# Reshaping a minibinder's interface with eugenol synthase 1

The target was eugenol synthase 1 from Pentapetalae: MSKNKRSSRSMAVAKPKVKTSTIYLFLHIFQLIINKHERCFRSSLAVLVYEEDIGVFTIKVATDPRACNRVVIYRPAANLISQLELISLWEKKTGRSLNKVHVPEEEMVTLSESLPDPENIPISILHSVFVKGVTANFEVGEDDVEASALYPDLKVTTIDELLNIFLCNPPKPVSAAFE

The starting design was a 63-residue minibinder: MEIKVEEVETEDGEKVLIYIDGELVAIADKEDFEKEFGNPEAIKNFSEKEMVEVLRRLFRAMF

Here is the predicted structure of the unmutated complex.
């Protein structure tokens, strides 16, 4: 669909038996927020996950007979957060105030349609994640199973833990991630 | 755990398909995969821990 993905260095498509229309890593979304794309302050909740946790989960599901021909839902509650809550936690941890500009959904859509590539991509991603809620608000089928039901002891790296990791090892700017 | 690797040509270039116990778990650009990990066939012998690291790095590169 998006031709811009051809210019990406690599594409890893996890086709796990996981029913999430889009998996968004904490790292990538956080980079968009801290790199001055703070203008989309919405209260919708999103699930933002740690890539190592996804790796472990993917192997467990791929090797588990209980998951055969089933969709396993991965949306850990510990990683559910709004954009504003995430920004607030980061401000507390850094002692800094981020520049926050509220943009109504209609203006986000207009911006994503009018801005040139690659400037439009961050706006489109933030709209999908924090306005449409694509990581959390999908429907669950009758045969679907929650990851927490199959793997109650599976490690989940919380938002607080992720913020601490990034405090010590700040991610590189979003514009570099999309180059 | 049984790891299978398949290389395919697509409209977007050569890809590496990674299967674990018959389940497709990842697709990567062959050039980028080889730069990071070397010969794709070598991962057939990786441990679970090594495969977690491969998947972690592939997921980070997804954007």
């Amino acid at each position: 669909m998006s031709k811009n993905k051809r210019s990406s260095r690599s594409m890893a498509v996890a086709k796990p038996k996981v029913k999430t229309s889009t998996i968004y890593l904490f790292l990538h979304i956080f980079q968009l927020i801290i790199n001055k794309h703070e203008r989309c302050f919405r209260s919708s909740l999103a699930v933002l996950v740690y890539e190592e946790d996804i790796g472990v989960f993917t192997i467990k599901v791929a090797t588990d007979p209980r998951a055969c021909n089933r969709v396993v839902i991965y949306r850990p509650a510990a990683n559910l957060i709004s954009q504003l809550e995430l920004i607030s936690l980061w401000e507390k941890k850094t002692g800094r105030s981020l520049n926050k500009v509220h943009v109504p959904e209609e203006e986000m859509v207009t911006l994503s349609e009018s801005l040139p590539d690659p400037e439009n991509i961050p706006i489109s991603i933030l709209h999908s994640v924090f306005v449409k809620g694509v990581t959390a608000n999908f429907e669950v089928g009758e045969d679907d199973v929650e990851a927490s039901a199959l793997y109650p002891d599976l490690k989940v790296t919380t938002i607080d833990e992720l913020l601490n990791i990034f405090l010590c090892n700040p991610p590189k700017p979003v514009s570099a991630a999309f180059e | 755990m049984e790891i299978k690797v398949e290389e395919v040509e697509t409209e977007d270039g050569e890809k590496v398909l990674i299967y674990i116990d018959g389940e497709l778990v990842a697709i990567a650009d062959k050039e980028d995969f080889e730069k990071e990990f070397g010969n794709p066939e070598a991962i057939k012998n990786f441990s679970e821990k090594e495969m977690v690291e491969v998947l972690r790095r592939l997921f980070r590169a997804m954007f």

The site centered on a helical stretch of the target, running from acidic Glu51 and Glu52 past Ile54, Gly55 and Ile59 to Ala62 and Thr63. The binder laid its third helix and neighboring strands against this surface, also reaching target Leu27 and His28. All structures and all gains or losses in binding were computed, not measured.

## The acidic patch and the interface margins

The first design swapped binder leucine 24 to glutamate and arginine 56 to methionine. Leu24 had grazed target Lys15 and Pro16, while Arg56 had packed against target Glu51 and Glu52. The pair was predicted to strengthen binding and became the running best. In a shifted pose, Glu24 formed a salt bridge with target Arg6, and Met56 still met both glutamates. Arg56 had formed no salt bridge there, so its charge may have been dispensable, though either swap could explain the gain.

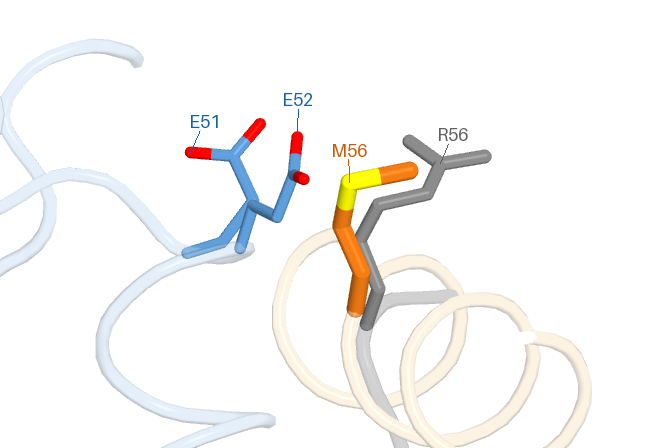
Arginine 56 to methionine beside target Glu51 and Glu52, with the old side chain gray, the new one orange and target residues blue. Dashes in these pictures mark polar contacts in a single prediction; the description keeps to bonds found in a majority of the models.

Next came glutamate 11 to glutamine, at a binder loop position with no lasting target contact. Predicted binding was essentially unchanged, so the running best stayed. The pose moved, but Gln11 also found no partner, suggesting that charge mattered little here.

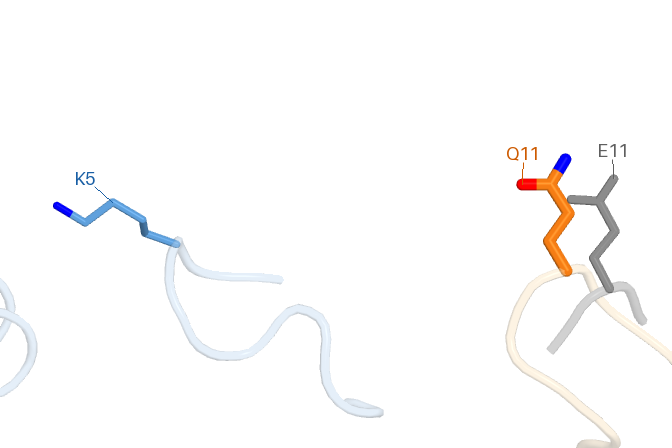
Glutamate 11 to glutamine, shown with target Lys5.

Another design combined glutamate 11 to arginine with lysine 15 to glutamine, in the binder's second strand. Neither original residue had held onto the target. The calculation was indifferent, and the swaps were set aside. Both replacements likewise lacked steady contacts. A shift brought binder Ala61 against target Phe178 and gave binder Met62 a backbone hydrogen bond to target His28, without evident benefit.

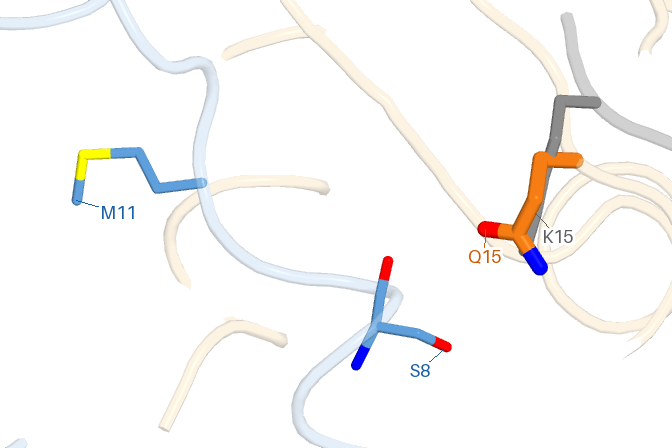
Lysine 15 to glutamine, shown with target Ser8 and Met11.

Binder glutamate 9 to aspartate was paired with isoleucine 20 to valine. Glu9 had brushed target Asn4, and Ile20 had rested on target Ala62. This design was level with the running best by the score and did not replace it. As the pose adjusted, Asp9 lost touch, but Val20 still reached Ala62. A smaller branched side chain apparently sufficed there.

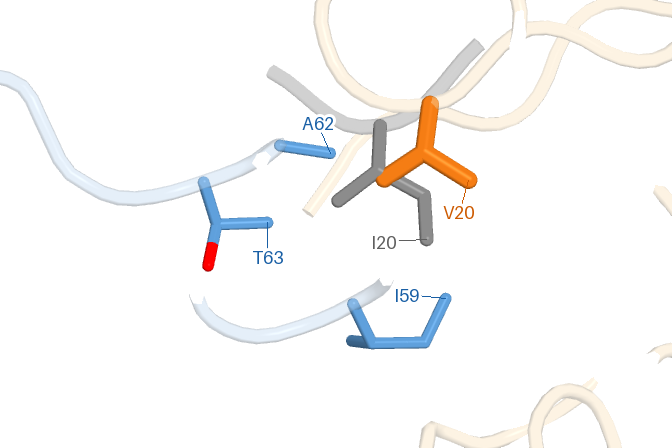
Isoleucine 20 to valine near target Ile59, Ala62 and Thr63.

## The third helix and its neighbors

The following design swapped isoleucine 27 to glutamate and arginine 60 to lysine. Binder Ile27 had touched target Arg6 and Ser10 and shared a backbone hydrogen bond with Ala12. Binder Arg60 had packed on target Leu27 and Glu51, with a salt bridge to Glu51 and a backbone hydrogen bond to His28. The combination was predicted to weaken binding and was dropped. In the altered pose, Lys60 kept all of arginine's interactions, whereas Glu27 had no steady contact. The lost strand contacts were the likelier cause, although neither swap was tested alone.

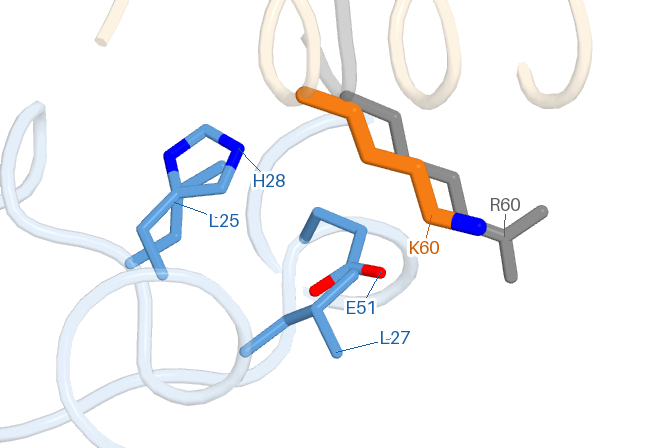
Arginine 60 to lysine among target Leu25, Leu27, His28 and Glu51.

Binder methionine 56, which lay against target Glu51 and Glu52, was then swapped to alanine. The calculation favored this design, making it the running best. Ala56 still touched both glutamates, and a shift added packing between binder Val52 and target Glu52. With this single swap, the benefit could be assigned to position 56. A short side chain with a strong helical preference probably let the helix settle more comfortably against the target.

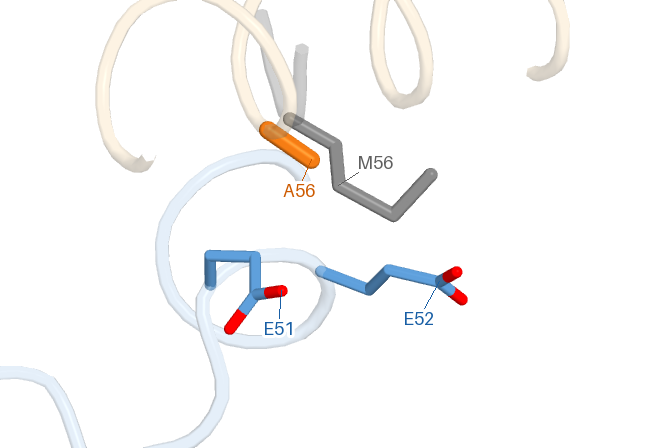
Methionine 56 to alanine beside target Glu51 and Glu52.

Aspartate 32 to methionine came together with phenylalanine 59 to tyrosine. Binder Asp32 had touched target Phe178, and binder Phe59 had leaned on target Ile54. The predicted stability of the complex hardly changed, and neither swap was kept. Met32 made no lasting contact, while Tyr59 stayed on Ile54, its added hydroxyl seemingly tolerated. The pose shifted, with binder Met1 gaining target Thr63 and binder Val52 leaving target Gly55.

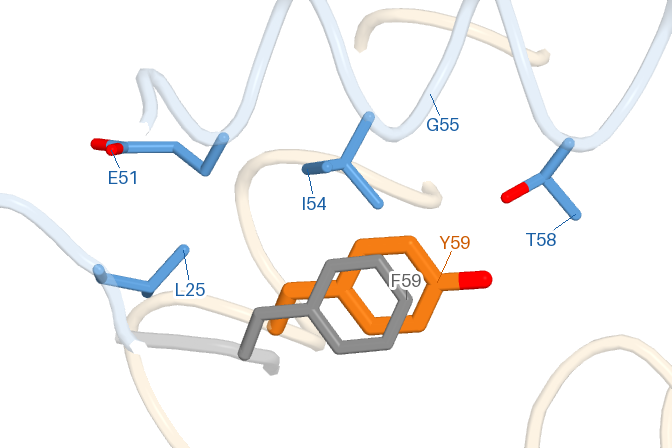
Phenylalanine 59 to tyrosine among target Leu25, Glu51, Ile54, Gly55 and Thr58.

The next design swapped methionine 1 to tryptophan and valine 52 to isoleucine. Binder Met1 had only skimmed target Ile59, while Val52 had sat against target Glu52, Gly55 and Val56. The result was far inferior by the score and was discarded. Both new side chains packed on Ile59 in a shifted pose, and Ile52 kept Glu52 and Val56 but lost Gly55. Extra bulk at either position may have disturbed a close fit.

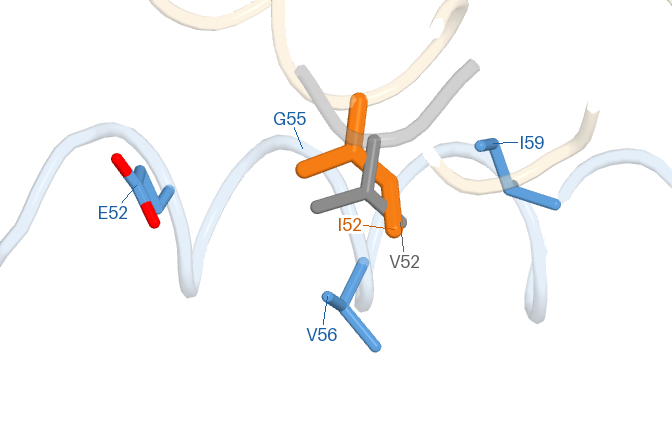
Valine 52 to isoleucine against target Glu52, Gly55, Val56 and Ile59.

Leucine 55 to lysine was tried with methionine 62 to leucine. Binder Leu55 had covered target Gly55, Thr58 and Ile59, whereas Met62 had no steady partner in the running best. These swaps were predicted to destabilize the complex severely and went no further. No reliable pose emerged, so new contacts could not be read. Burying a charge on this largely nonpolar patch would plausibly be costly, though Leu62 may have contributed.

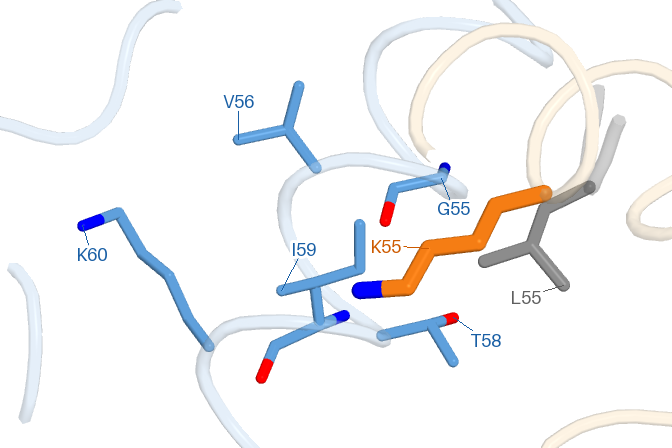
Leucine 55 to lysine, overlaid on the earlier design's pose, with target Gly55, Val56, Thr58, Ile59 and Lys60.

## Around target Ile59, Ala62 and Thr63

Binder aspartate 21, a loop residue touching target Thr63, was swapped to phenylalanine, and methionine 51, which lay on target Ile59, to tyrosine. The calculation strongly disfavored the pair, leaving the running best in place. The binder could no longer be positioned with confidence. One or both rigid rings may have been too bulky for spaces that had held a short polar group and a flexible chain.

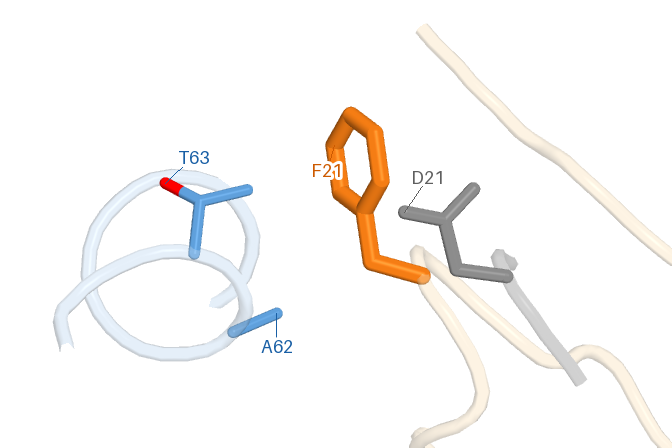
Aspartate 21 to phenylalanine near target Ala62 and Thr63.

A further design swapped aspartate 21 to asparagine and phenylalanine 59 to leucine, at the binder's contacts with target Thr63 and Ile54 respectively. It was predicted to preserve binding and was not adopted. Asn21 stayed on Thr63, and Leu59 reached target Val13 and Glu51 as well as Ile54. Binder Arg60 also gained a salt bridge with target Glu52. Neither the charge at 21 nor the ring at 59 seemed essential, and the extra contacts brought no clear advantage.

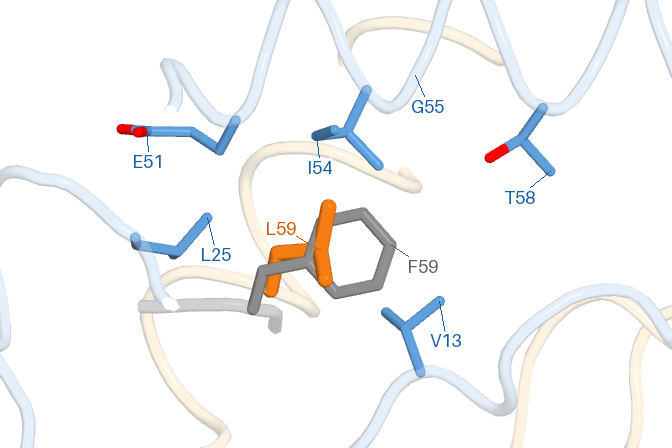
Phenylalanine 59 to leucine among target Val13, Leu25, Glu51, Ile54, Gly55 and Thr58.

Isoleucine 20 to leucine was then combined with methionine 62 to leucine. Binder Ile20 had by now been packing on both target Ile59 and Ala62, and Met62 had no regular contact. Binding was predicted to weaken, so both swaps were rejected. Leu20 retained both partners, Leu62 reached target Ala12, and binder Val52 lost target Gly55. These contacts did not readily explain the decline. Position 20 may have preferred the strand-friendly branching of isoleucine and valine, or Leu62 may have been responsible.

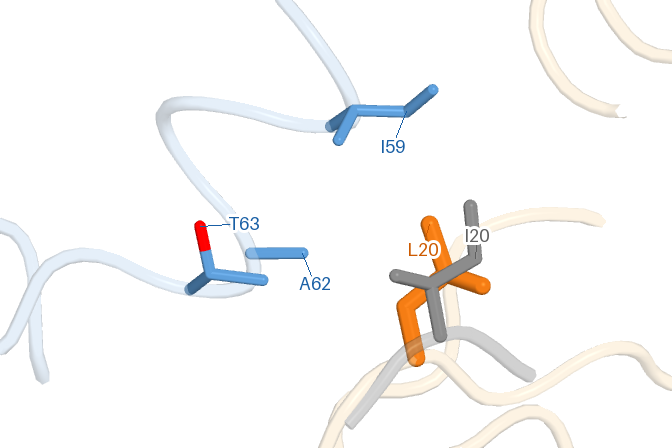
Isoleucine 20 to leucine near target Ile59, Ala62 and Thr63.

## The binder's helices and third strand

Phenylalanine 33, in the binder's first helix and without a steady target contact, was swapped to leucine. The score showed no real difference, and the running best remained. Leu33 also stayed clear of the target. Binder Val52 again lost target Gly55, suggesting that this loss alone need not be costly.

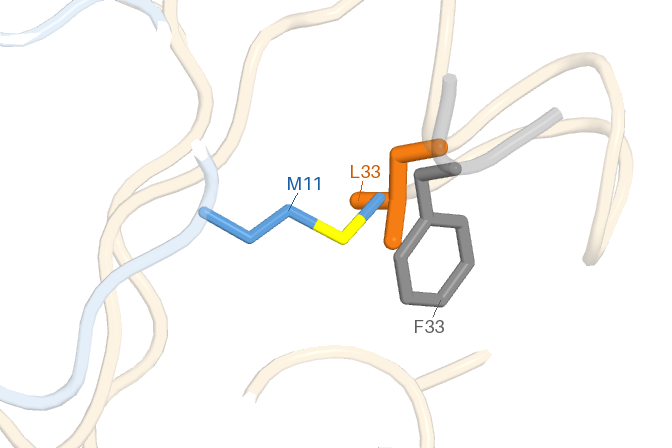
Phenylalanine 33 to leucine, shown with target Met11.

Another design paired leucine 55 to threonine with arginine 60 to aspartate. Binder Leu55 had packed on target Gly55, Thr58 and Ile59, and Arg60 had engaged target Leu27, His28 and Glu51. The swaps were predicted to weaken binding greatly and were abandoned. No trustworthy pose was obtained. Threonine would offer less nonpolar surface and suit a helix poorly, while aspartate would replace attraction to Glu51 with repulsion. Either could have undone the interface.

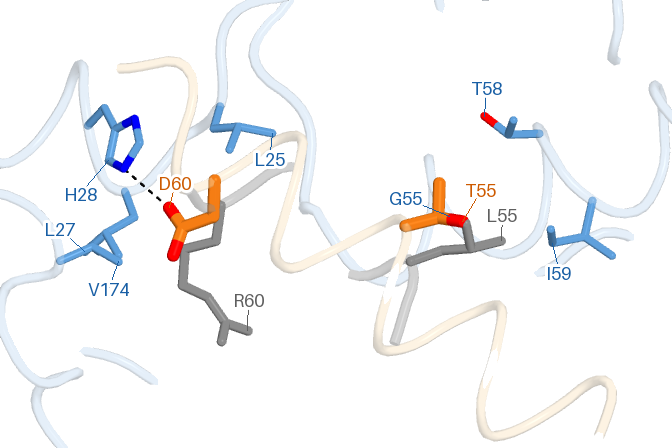
Arginine 60 to aspartate and leucine 55 to threonine, with target Leu25, Leu27, His28, Gly55, Thr58 and Ile59.

In the binder's third strand, glutamate 23 was swapped to threonine and glutamate 24 to serine. Glu23 had touched target Pro16 and Ala62, and Glu24's salt bridge in the running best was with target Lys15. This design was superior by the score and became the running best. In its shifted pose, Thr23 packed on target Val18 and Ala62, Ser24 had no steady contact, and binder Phe63 gained target Leu32. Threonine may have suited the strand and its nonpolar neighbors better, though the two swaps were not separated. The salt bridge appeared dispensable.

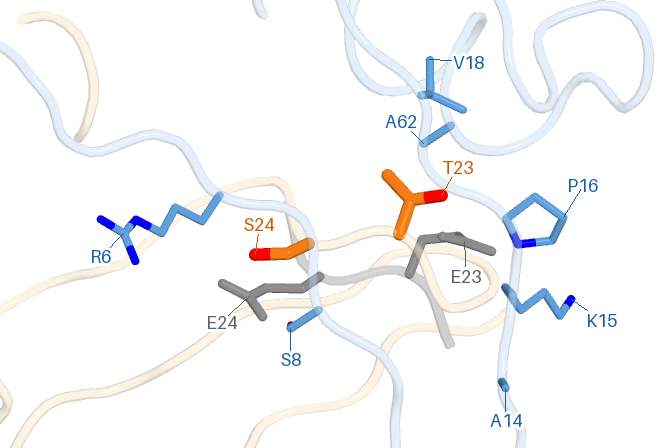
Glutamate 23 to threonine and glutamate 24 to serine, with target Lys15, Pro16, Val18 and Ala62.

## The complex and the target's preferences

That design was the best overall, far superior to the start by the score and with a confidently predicted interface. It carried Thr23, Ser24 and Ala56: MEIKVEEVETEDGEKVLIYIDGTSVAIADKEDFEKEFGNPEAIKNFSEKEMVEVLARLFRAMF

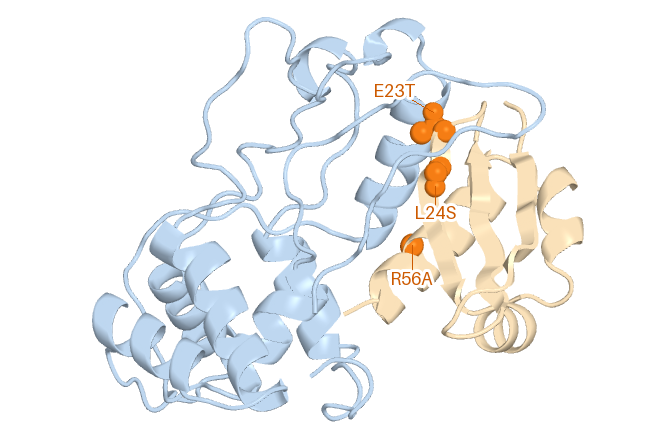
The whole final complex, with the target pale blue, the binder pale orange and the side chains that differ from the start as orange spheres.

The predictions favored a closely fitting, mostly nonpolar third helix, with binder Met51, Val52 and Leu55 covering the target from Gly55 to Ile59. Position 56 did best as a small alanine beside target Glu51 and Glu52. Position 59 accepted phenylalanine, tyrosine or leucine against target Ile54. A long, positive side chain at 60 supplied the salt bridge to target Glu51, and binder Phe63 rested on target His28, Leu32 and Ile125.

Near target Ala62 and Thr63, the calculation favored isoleucine or valine at binder position 20, aspartate or asparagine at 21, and threonine at 23 together with serine at 24. Swaps at binder positions 9, 11, 15, 32 and 33 made little difference. Judging from paired swaps, the predictions argued against polar or charged residues at 55, acids at 27 or 60, leucine at 20 or 62, and added bulk at 1, 21, 51 or 52.